The target is a DUF982 domain-containing protein from Mesorhizobium: MENPRFDNVITVRTDPAGGSITLADIAACTSFLLREWPGKRGDKHRAALQACSDASSGRKSADSARRAFVQAAREAGILINQ

The starting antibody Fv, numbered sequentially along each chain, is: VH: QVQLQESGPGLVKPSETLSLTCTVSGFSIDDSALHWVRQAPGKGLEWLGVILGDIFVLYNTPFTSRLTISVDTSKNQFSLKLSSVTAADTAVYYCAREWNGEGLHWGQGTLVTVSS VL: EIVLTQSPDFQSVTPKEKVTITCRASQSVGNHLHWYQQKPDQSPKLLIKHASQSSSGIPSRFSGSGSGTDFTLTINSLEAEDAATYYCQQSKGVPTTFGQGTKLEIK

Folding the sequences together gives this model.
């Protein structure tokens, strides 16, 4: 299982009161999508999970999965920094 | 009440496919990560894989060629198929729910014996 | 994958003793480490989540501590019913992994 790191980390909100987490690689994004995702799991969440799975198996680039995660985080309203 | 219950044949012949179903209640099957874990007699816990919804599945590396995990949302069930079994696949098989990273809630387990 | 190594593999203990079980991770898991108790012929039961948070209904004699790579489960004043196998589990990585288990027996 590959775990490419990002050139730039992603920061997402974990708590409406101000909690956040930084995500630096595919494994962190996959774990967040599986275990910590707030609210509804819409189409972009599904796409992000698939892209992270594909990147960990080498079928897609880390950057492609990173962009898919950012889109999902934006859709869910939790994106702070990309 | 969150409940998970494994069911399926207790005896499977070598080279055949082991097939199990986990029936869940007390939660929406779509909102949780759902795991299969097994335990050979007298041994430790071995994670097999996870499914979330109808799209995402990840298998433990040794099982990627033999293992299929699927979900039937309408029946509140998810299932495991393990092909080409040998005696080494004899184990108690558990289904488990992971919600919000809070650890696992386990079913009761079912023993599957692979024998001629 | 993240390897969890428990110590000891087996311990014979006397009731009312304090028992300490350790779990060491091959890389940091932060506080994403959980402890389970498994009695013979039963499924695992969650004792401690996130290194130190007691699960609902768990006796106060069970406590957890640690972060990063080194974690401890402590049983203060062991009772006979605590004879079981104990497992740690990390949920930081994908896949999740378990320690090899620590079996406690009563003398």
């Amino acid at each position: 299982m590959e775990n490419p790191r990002f050139d730039n980390v992603i920061t997402v909100r974990t708590d409406p009161a101000g909690g956040s987490i930084t995500l630096a690689d595919i494994a962190a994004c996959t774990s967040f999508l599986l275990r910590e995702w707030p609210g509804k799991r819409g189409d972009k969440h599904r796409a992000a999970l698939q892209a992270c799975s594909d990147a960990s198996s080498g079928r897609k680039s880390a950057d492609s999965a990173r962009r898919a995660f950012v889109q999902a985080a934006r859709e869910a309203g939790i994106l702070i920094n990309q | 009440q969150v409940q998970l219950q494994e069911s399926g044949p207790g005896l499977v012949k070598p080279s055949e496919t082991l097939s199990l179903t986990c029936t869940v209640s007390g939660f929406s099957i779509d909102d949780s990560a759902l795991h299969w874990v097994r335990q050979a007699p007298g041994k430790g816990l071995e994670w097999l894989g996870v499914i979330l919804g109808d799209i995402f599945v990840l298998y433990n590396t040794p099982f990627t060629s033999r293992l299929t995990i699927s979900v039937d949302t309408s029946k509140n069930q998810f299932s495991l198929k393990l092909s080409s079994v040998t005696a080494a696949d004899t184990a108690v098989y558990y289904c488990a729910r992971e919600w919000n990273g809070e650890g696992l809630h386990w079913g009761q387990g079912t023993l599957v014996t692979v024998s001629s | 994958e993240i390897v969890l190594t428990q110590s000891p593999d087996f311990q014979s203990v006397t009731p009312k003793e304090k028992v300490t079980i350790t779990c060491r991770a091959s890389q940091s898991v932060g506080n994403h480490l959980h402890w389970y108790q498994q009695k013979p012929d039963q499924s695992p039961k969650l004792l401690i989540k996130h290194a130190s948070q007691s699960s609902s209904g768990i006796p106060s004699r069970f406590s957890g501590s640690g972060s990063g790579t080194d974690f401890t489960l402590t049983i203060n004043s062991l009772e006979a019913e605590d004879a079981a196998t104990y497992y740690c589990q990390q949920s930081k990585g994908v896949p999740t992994t378990f320690g090899q288990g620590t079996k406690l027996e009563i003398k």

Nothing here is measured; all structures and effects on binding are computed predictions.

Problem 1. VH L52 rests against target L34 and R41, and VL G93 hydrogen-bonds through its backbone to target R35. State whether VH L52T with VL G93Y is favourable for binding.

Solution. Unfavourable, by prediction, so the starting design remains the current lead. The variant cannot be placed reliably on the target, leaving no contacts to explain the loss.

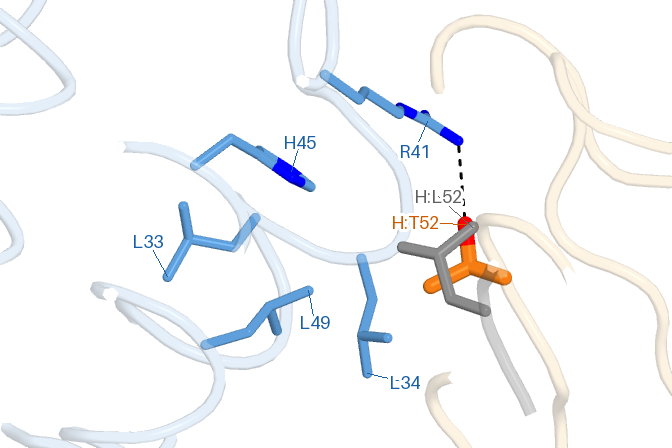
VH L52T beside target L34 and R41, with the old side chain gray, the new one orange and the target's residues blue. In every panel, a dashed line is a polar contact in that particular model; the description keeps to bonds found in a majority of the models.

Problem 2. VL S91 touches target R35 and bonds to it through the backbone, while VH L52 meets target L34 and R41. What do VH L52Y and VL S91Y do to the strength of the complex?

Solution. They are predicted to strengthen it greatly, and both carry forward. VH Y52 lies against target L34 and L49 and hydrogen-bonds to R41, while VL Y91 keeps the serine's contacts. VH I55 and W99 also gain packing. Tyrosine's ring and hydroxyl plausibly suit leucines beside an arginine, though either swap may contribute.

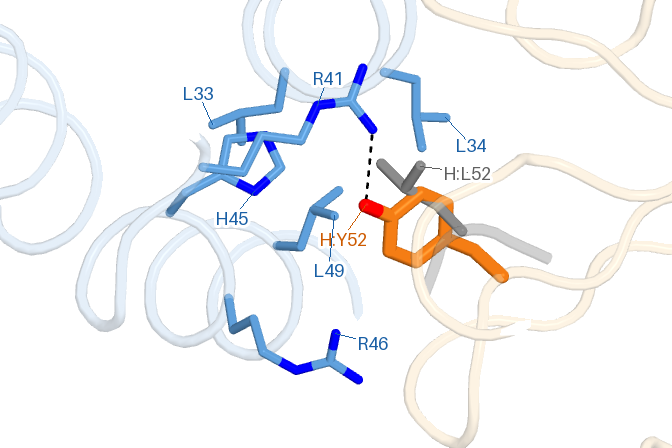
VH L52Y among target L34, R41 and L49.

Problem 3. VH A33 has no stable contact. VH N100 touches target E36 and hydrogen-bonds to R41 and the backbone of E36 and W37. Do VH A33E and N100R reduce affinity?

Solution. Yes, predicted affinity falls, and both are dropped. VH E33 forms a salt bridge to target R35, but VH E98 loses its own, suggesting competition. VH R100 gives up the asparagine's hydrogen bonds and brings positive charge against target R41.

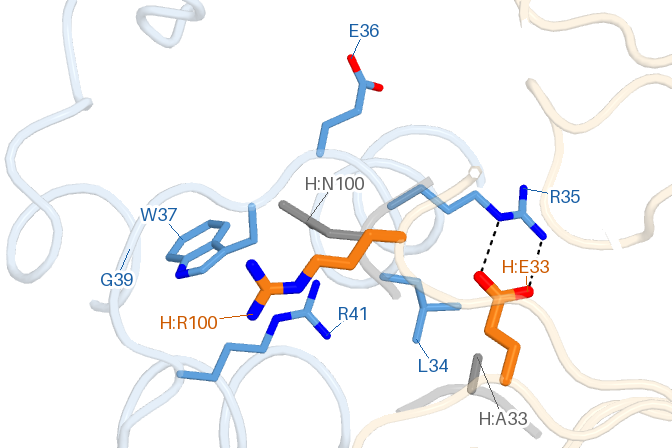
VH N100R and A33E near target R35, E36 and R41.

Problem 4. VH I55 lies against target R46, L49 and Q50, VL V94 against target T30, S31 and L34, and VL Y91 against target R35, to which both VL backbones bond. Are VH I55Y, VL Y91H and VL V94D together favourable?

Solution. They are strongly unfavourable in the model, and the current lead stands. VH Y55 keeps the same partners. VL D94 trades its packing for a salt bridge to target R35, which loses its backbone bonds from VL 91, 93 and 94. One charge pair probably cannot repay that disruption.

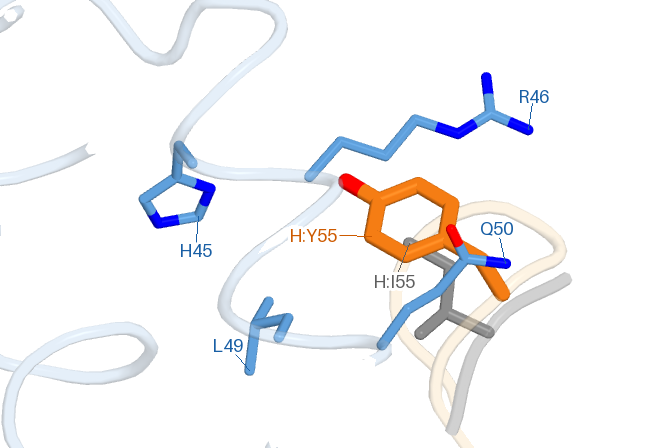
VH I55Y beside target R46, L49 and Q50.

Problem 5. VH D30 grazes target R46, VH F56 touches target L34, and VH W99 leans on target R41. How do VH D30F, F56W and W99Y affect the complex's strength?

Solution. They are predicted to weaken it sharply, and none is kept. VH F30 packs against target R46 and VH W56 against target T30, L34 and S53, but VH Y99 hardly reaches target R41. Lost packing or awkward bulk may matter; the contacts do not explain so large a drop.

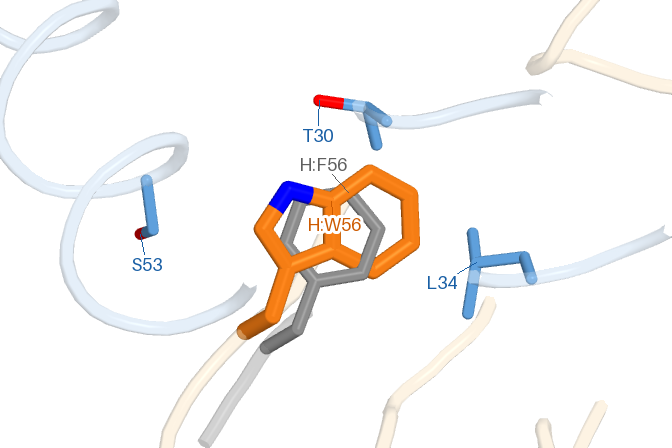
VH F56W with target T30, L34 and S53.

Problem 6. VH N100 hydrogen-bonds to target E36, W37 and R41, and VL Y91 holds target R35 by packing and a backbone bond. Do VH N100R and VL Y91D reduce affinity?

Solution. Yes, computed affinity decreases, so the current lead stays. VL D91 adds a salt bridge to target R35, but VL V94 loses its bond there. VH R100 meets the like-charged target R41, from which VH W99 withdraws. The lost hydrogen bonds may outweigh the bridge in this setting.

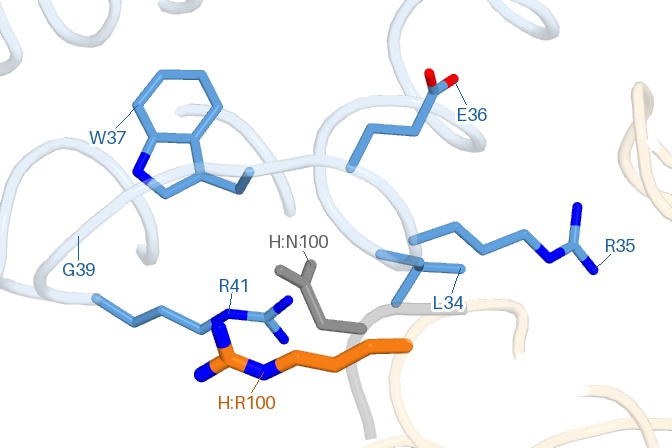
VH N100R near target E36, W37 and R41.

Problem 7. The same contacts, VH N100 with target E36, W37 and R41 and VL Y91 with target R35, are involved in this step. State whether VH N100D with VL Y91S is favourable.

Solution. The prediction is very unfavourable, and neither is retained. VH D100 replaces the hydrogen bonds with a salt bridge to target R41. VL S91 still holds target R35, though VL V94 loses its bond there. Matching charge seems insufficient, but removing the tyrosine could also be costly.

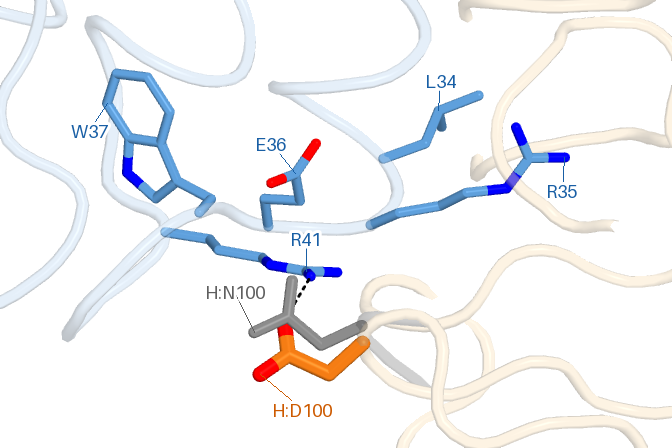
VH N100D near target E36, W37 and R41.

Problem 8. VH F56 rests on target L34, and VH N100 bonds to target E36, W37 and R41. What do VH F56L and N100R do to the complex's strength?

Solution. They strengthen it in the model and join the current lead. VH L56 settles against target L49 and S53. VL Y91 gains a backbone bond to target S31, VL V94 gains one to target A27, and VL P95 touches target M1. VH R100 again sits near the positive target R41, so the gain may reflect a broader adjustment around the smaller leucine.

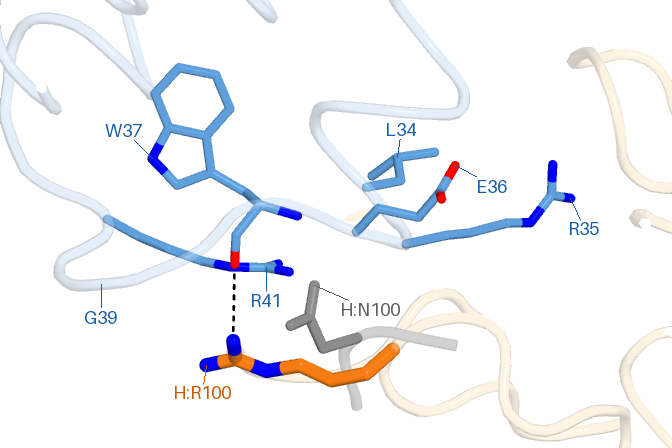
VH N100R with target R35, E36 and R41.

Problem 9. VL H32 touches and hydrogen-bonds to target E36, and the VL G93 backbone bonds to target R35. Do VL H32K and G93A reduce affinity?

Solution. No, predicted affinity seems steady, and the current lead is unchanged. VL K32 forms a salt bridge with target E36, while VL A93 keeps the backbone bond and touches target A27. Exchanging one polar interaction for another and adding a methyl group may change little.

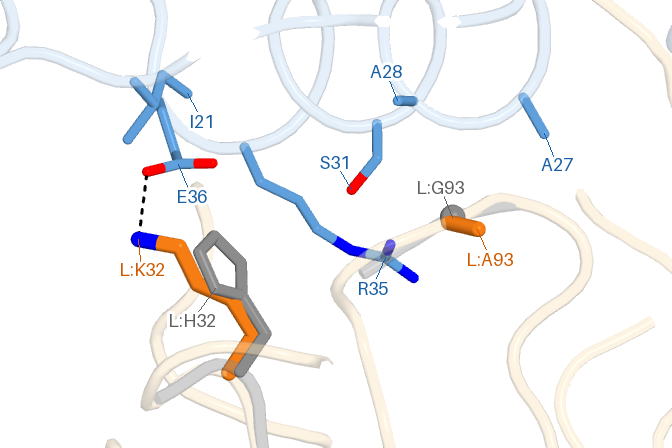
VL G93A and H32K near target A27, R35 and E36.

Problem 10. VH L58 touches target M1, and VL G93 has its backbone bond to target R35. Is VH L58E with VL G93T favourable or unfavourable?

Solution. Unfavourable, as modelled, and both are set aside. VH E58 leaves target M1 and hydrogen-bonds to target S56. VL T93 makes the same contacts as alanine did, so the cost may lie in the lost hydrophobic contact or in threonine's branching straining the loop.

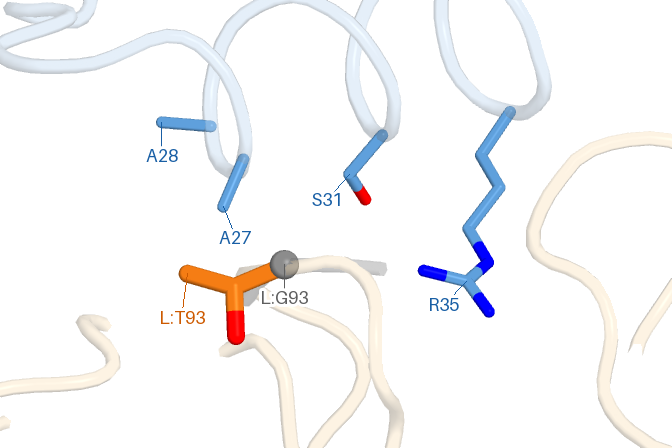
VL G93T beside target A27, S31 and R35.

Problem 11. VH Y59 skims target M1, VL H32 hydrogen-bonds to target E36, and VL Y91 touches target R35 with backbone bonds to it and S31. How do VH Y59V, VL H32K and VL Y91D affect the complex's strength?

Solution. They are predicted to strengthen it, and all carry forward. VL D91 adds a salt bridge to target R35, though VL K32 only brushes target E36 and VH V59 has no lasting contact. VH V57 now packs against target L34 and L49, and the VH L56 backbone bonds to target S53. Since the VL swaps bring no net gain in steps 6 and 9, the benefit may depend on this resettled VH loop.

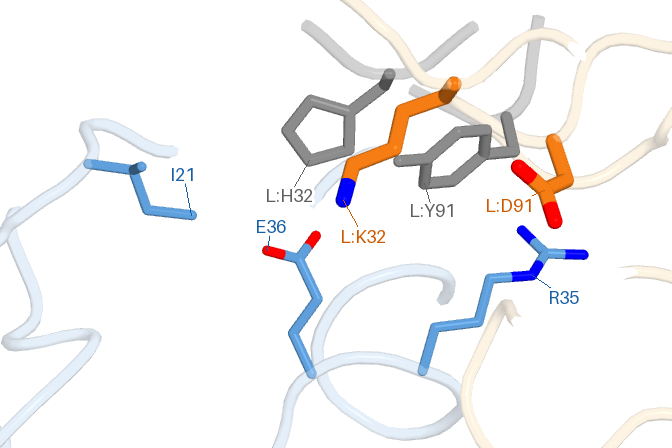
VL Y91D and H32K with target R35 and E36.

Problem 12. VH Y52 covers target L34 and L49 and hydrogen-bonds to R41, while VH G101 grazes target R35. Do VH Y52D and G101E reduce affinity?

Solution. Yes, modelled affinity drops, and the current lead holds. VH D52 still touches both leucines and forms a salt bridge with target R41, but VH E101 lands near the negative target E36. That repulsion, or placing a charge against leucines, could explain the loss.

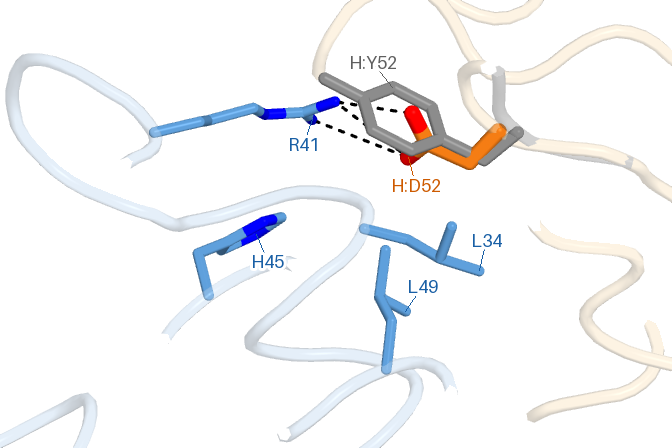
VH Y52D among target L34, R41 and L49.

Problem 13. VH H35 only just reaches target R35, and VL V94 sits against target T30 and S31. State whether VH H35D with VL V94I is favourable.

Solution. Unfavourable, by prediction, so neither stays. VL I94 adds contact with target M1, but VH D35 finds no steady partner. VH V57 loses its packing and VH L56 its backbone bond, which suggests that their loop is displaced.

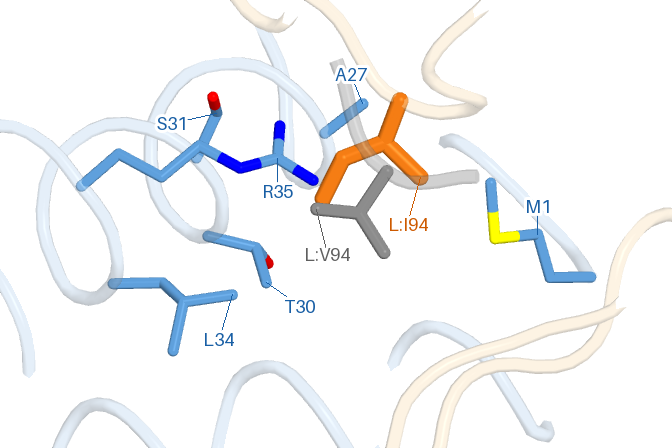
VL V94I near target M1, T30 and S31.

Problem 14. VH R100 lies against target R41 despite their like charges, and VL T96 brushes target R35. What do VH R100E and VL T96Y do to the complex's strength?

Solution. They are predicted to weaken it severely and are discarded. No dependable bound structure emerges, so contacts cannot show whether the charge reversal or the bulky tyrosine is responsible.

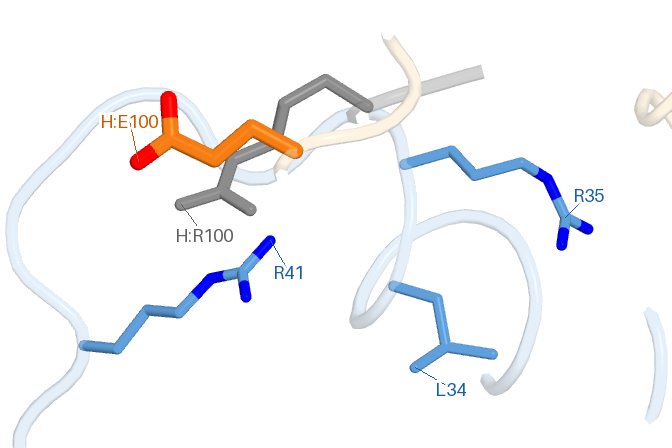
VH R100E with target L34, R35 and R41.

Problem 15. VH R100 touches target R41, and VL K32 is in marginal contact with target E36. Do VH R100N and VL K32H, which restore the starting residues, reduce affinity?

Solution. Yes, predicted affinity falls steeply, and the current lead remains. VL H32 packs against target E36, but VH N100 only skims target L34, R35 and R41. Neither regains its earlier hydrogen bonds, perhaps because the intervening swaps have changed the fit.

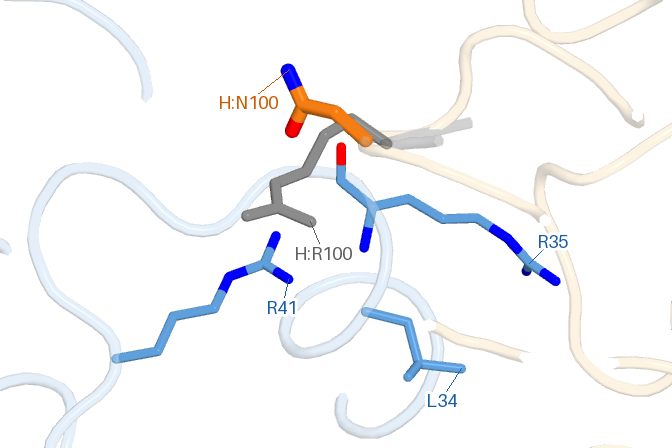
VH R100N with target L34, R35 and R41.

The best design comes from step 11 and is predicted to bind far better than the start: VH: QVQLQESGPGLVKPSETLSLTCTVSGFSIDDSALHWVRQAPGKGLEWLGVIYGDILVLVNTPFTSRLTISVDTSKNQFSLKLSSVTAADTAVYYCAREWRGEGLHWGQGTLVTVSS VL: EIVLTQSPDFQSVTPKEKVTITCRASQSVGNKLHWYQQKPDQSPKLLIKHASQSSSGIPSRFSGSGSGTDFTLTINSLEAEDAATYYCQQDKGVPTTFGQGTKLEIK

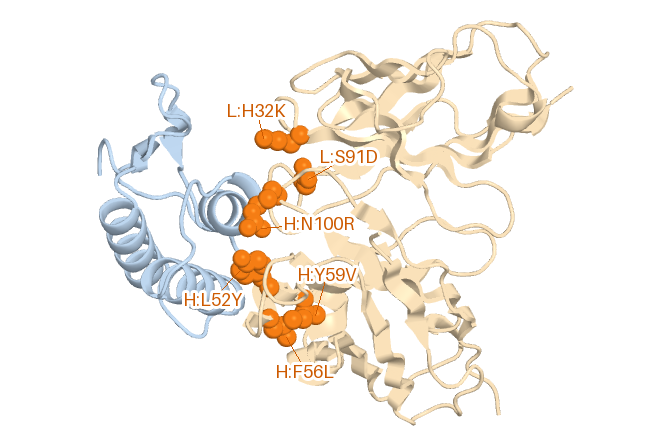
The final complex, with the target pale blue, the binder pale orange and side chains that differ from the start as orange spheres.

The predictions favour a binder that surrounds target R35 and covers target L34 and L49. Acidic VH E98 and VL D91 pair with that arginine, supported by backbone bonds from VL 91 and 93. Nearby, the VL K92 backbone bonds to target S31, and a compact VL V94 packs against target T30 and S31. The leucine patch suits tyrosine at VH 52, which also hydrogen-bonds to target R41, and aliphatic residues at VH 55 to 57, where the backbone engages target S53.

Arginine at VH 100 and lysine at VL 32 are favoured in this setting, alongside VH L56 and V59, though their own contacts do not explain why. Swaps to avoid, each seen only in combination, include acids at VH 52, 100 or 101 or VL 94, larger aromatics at VH 55 or 56, and threonine or tyrosine at VL 93. On this target, a new salt bridge is not predicted to be a dependable substitute for lost packing or hydrogen bonds.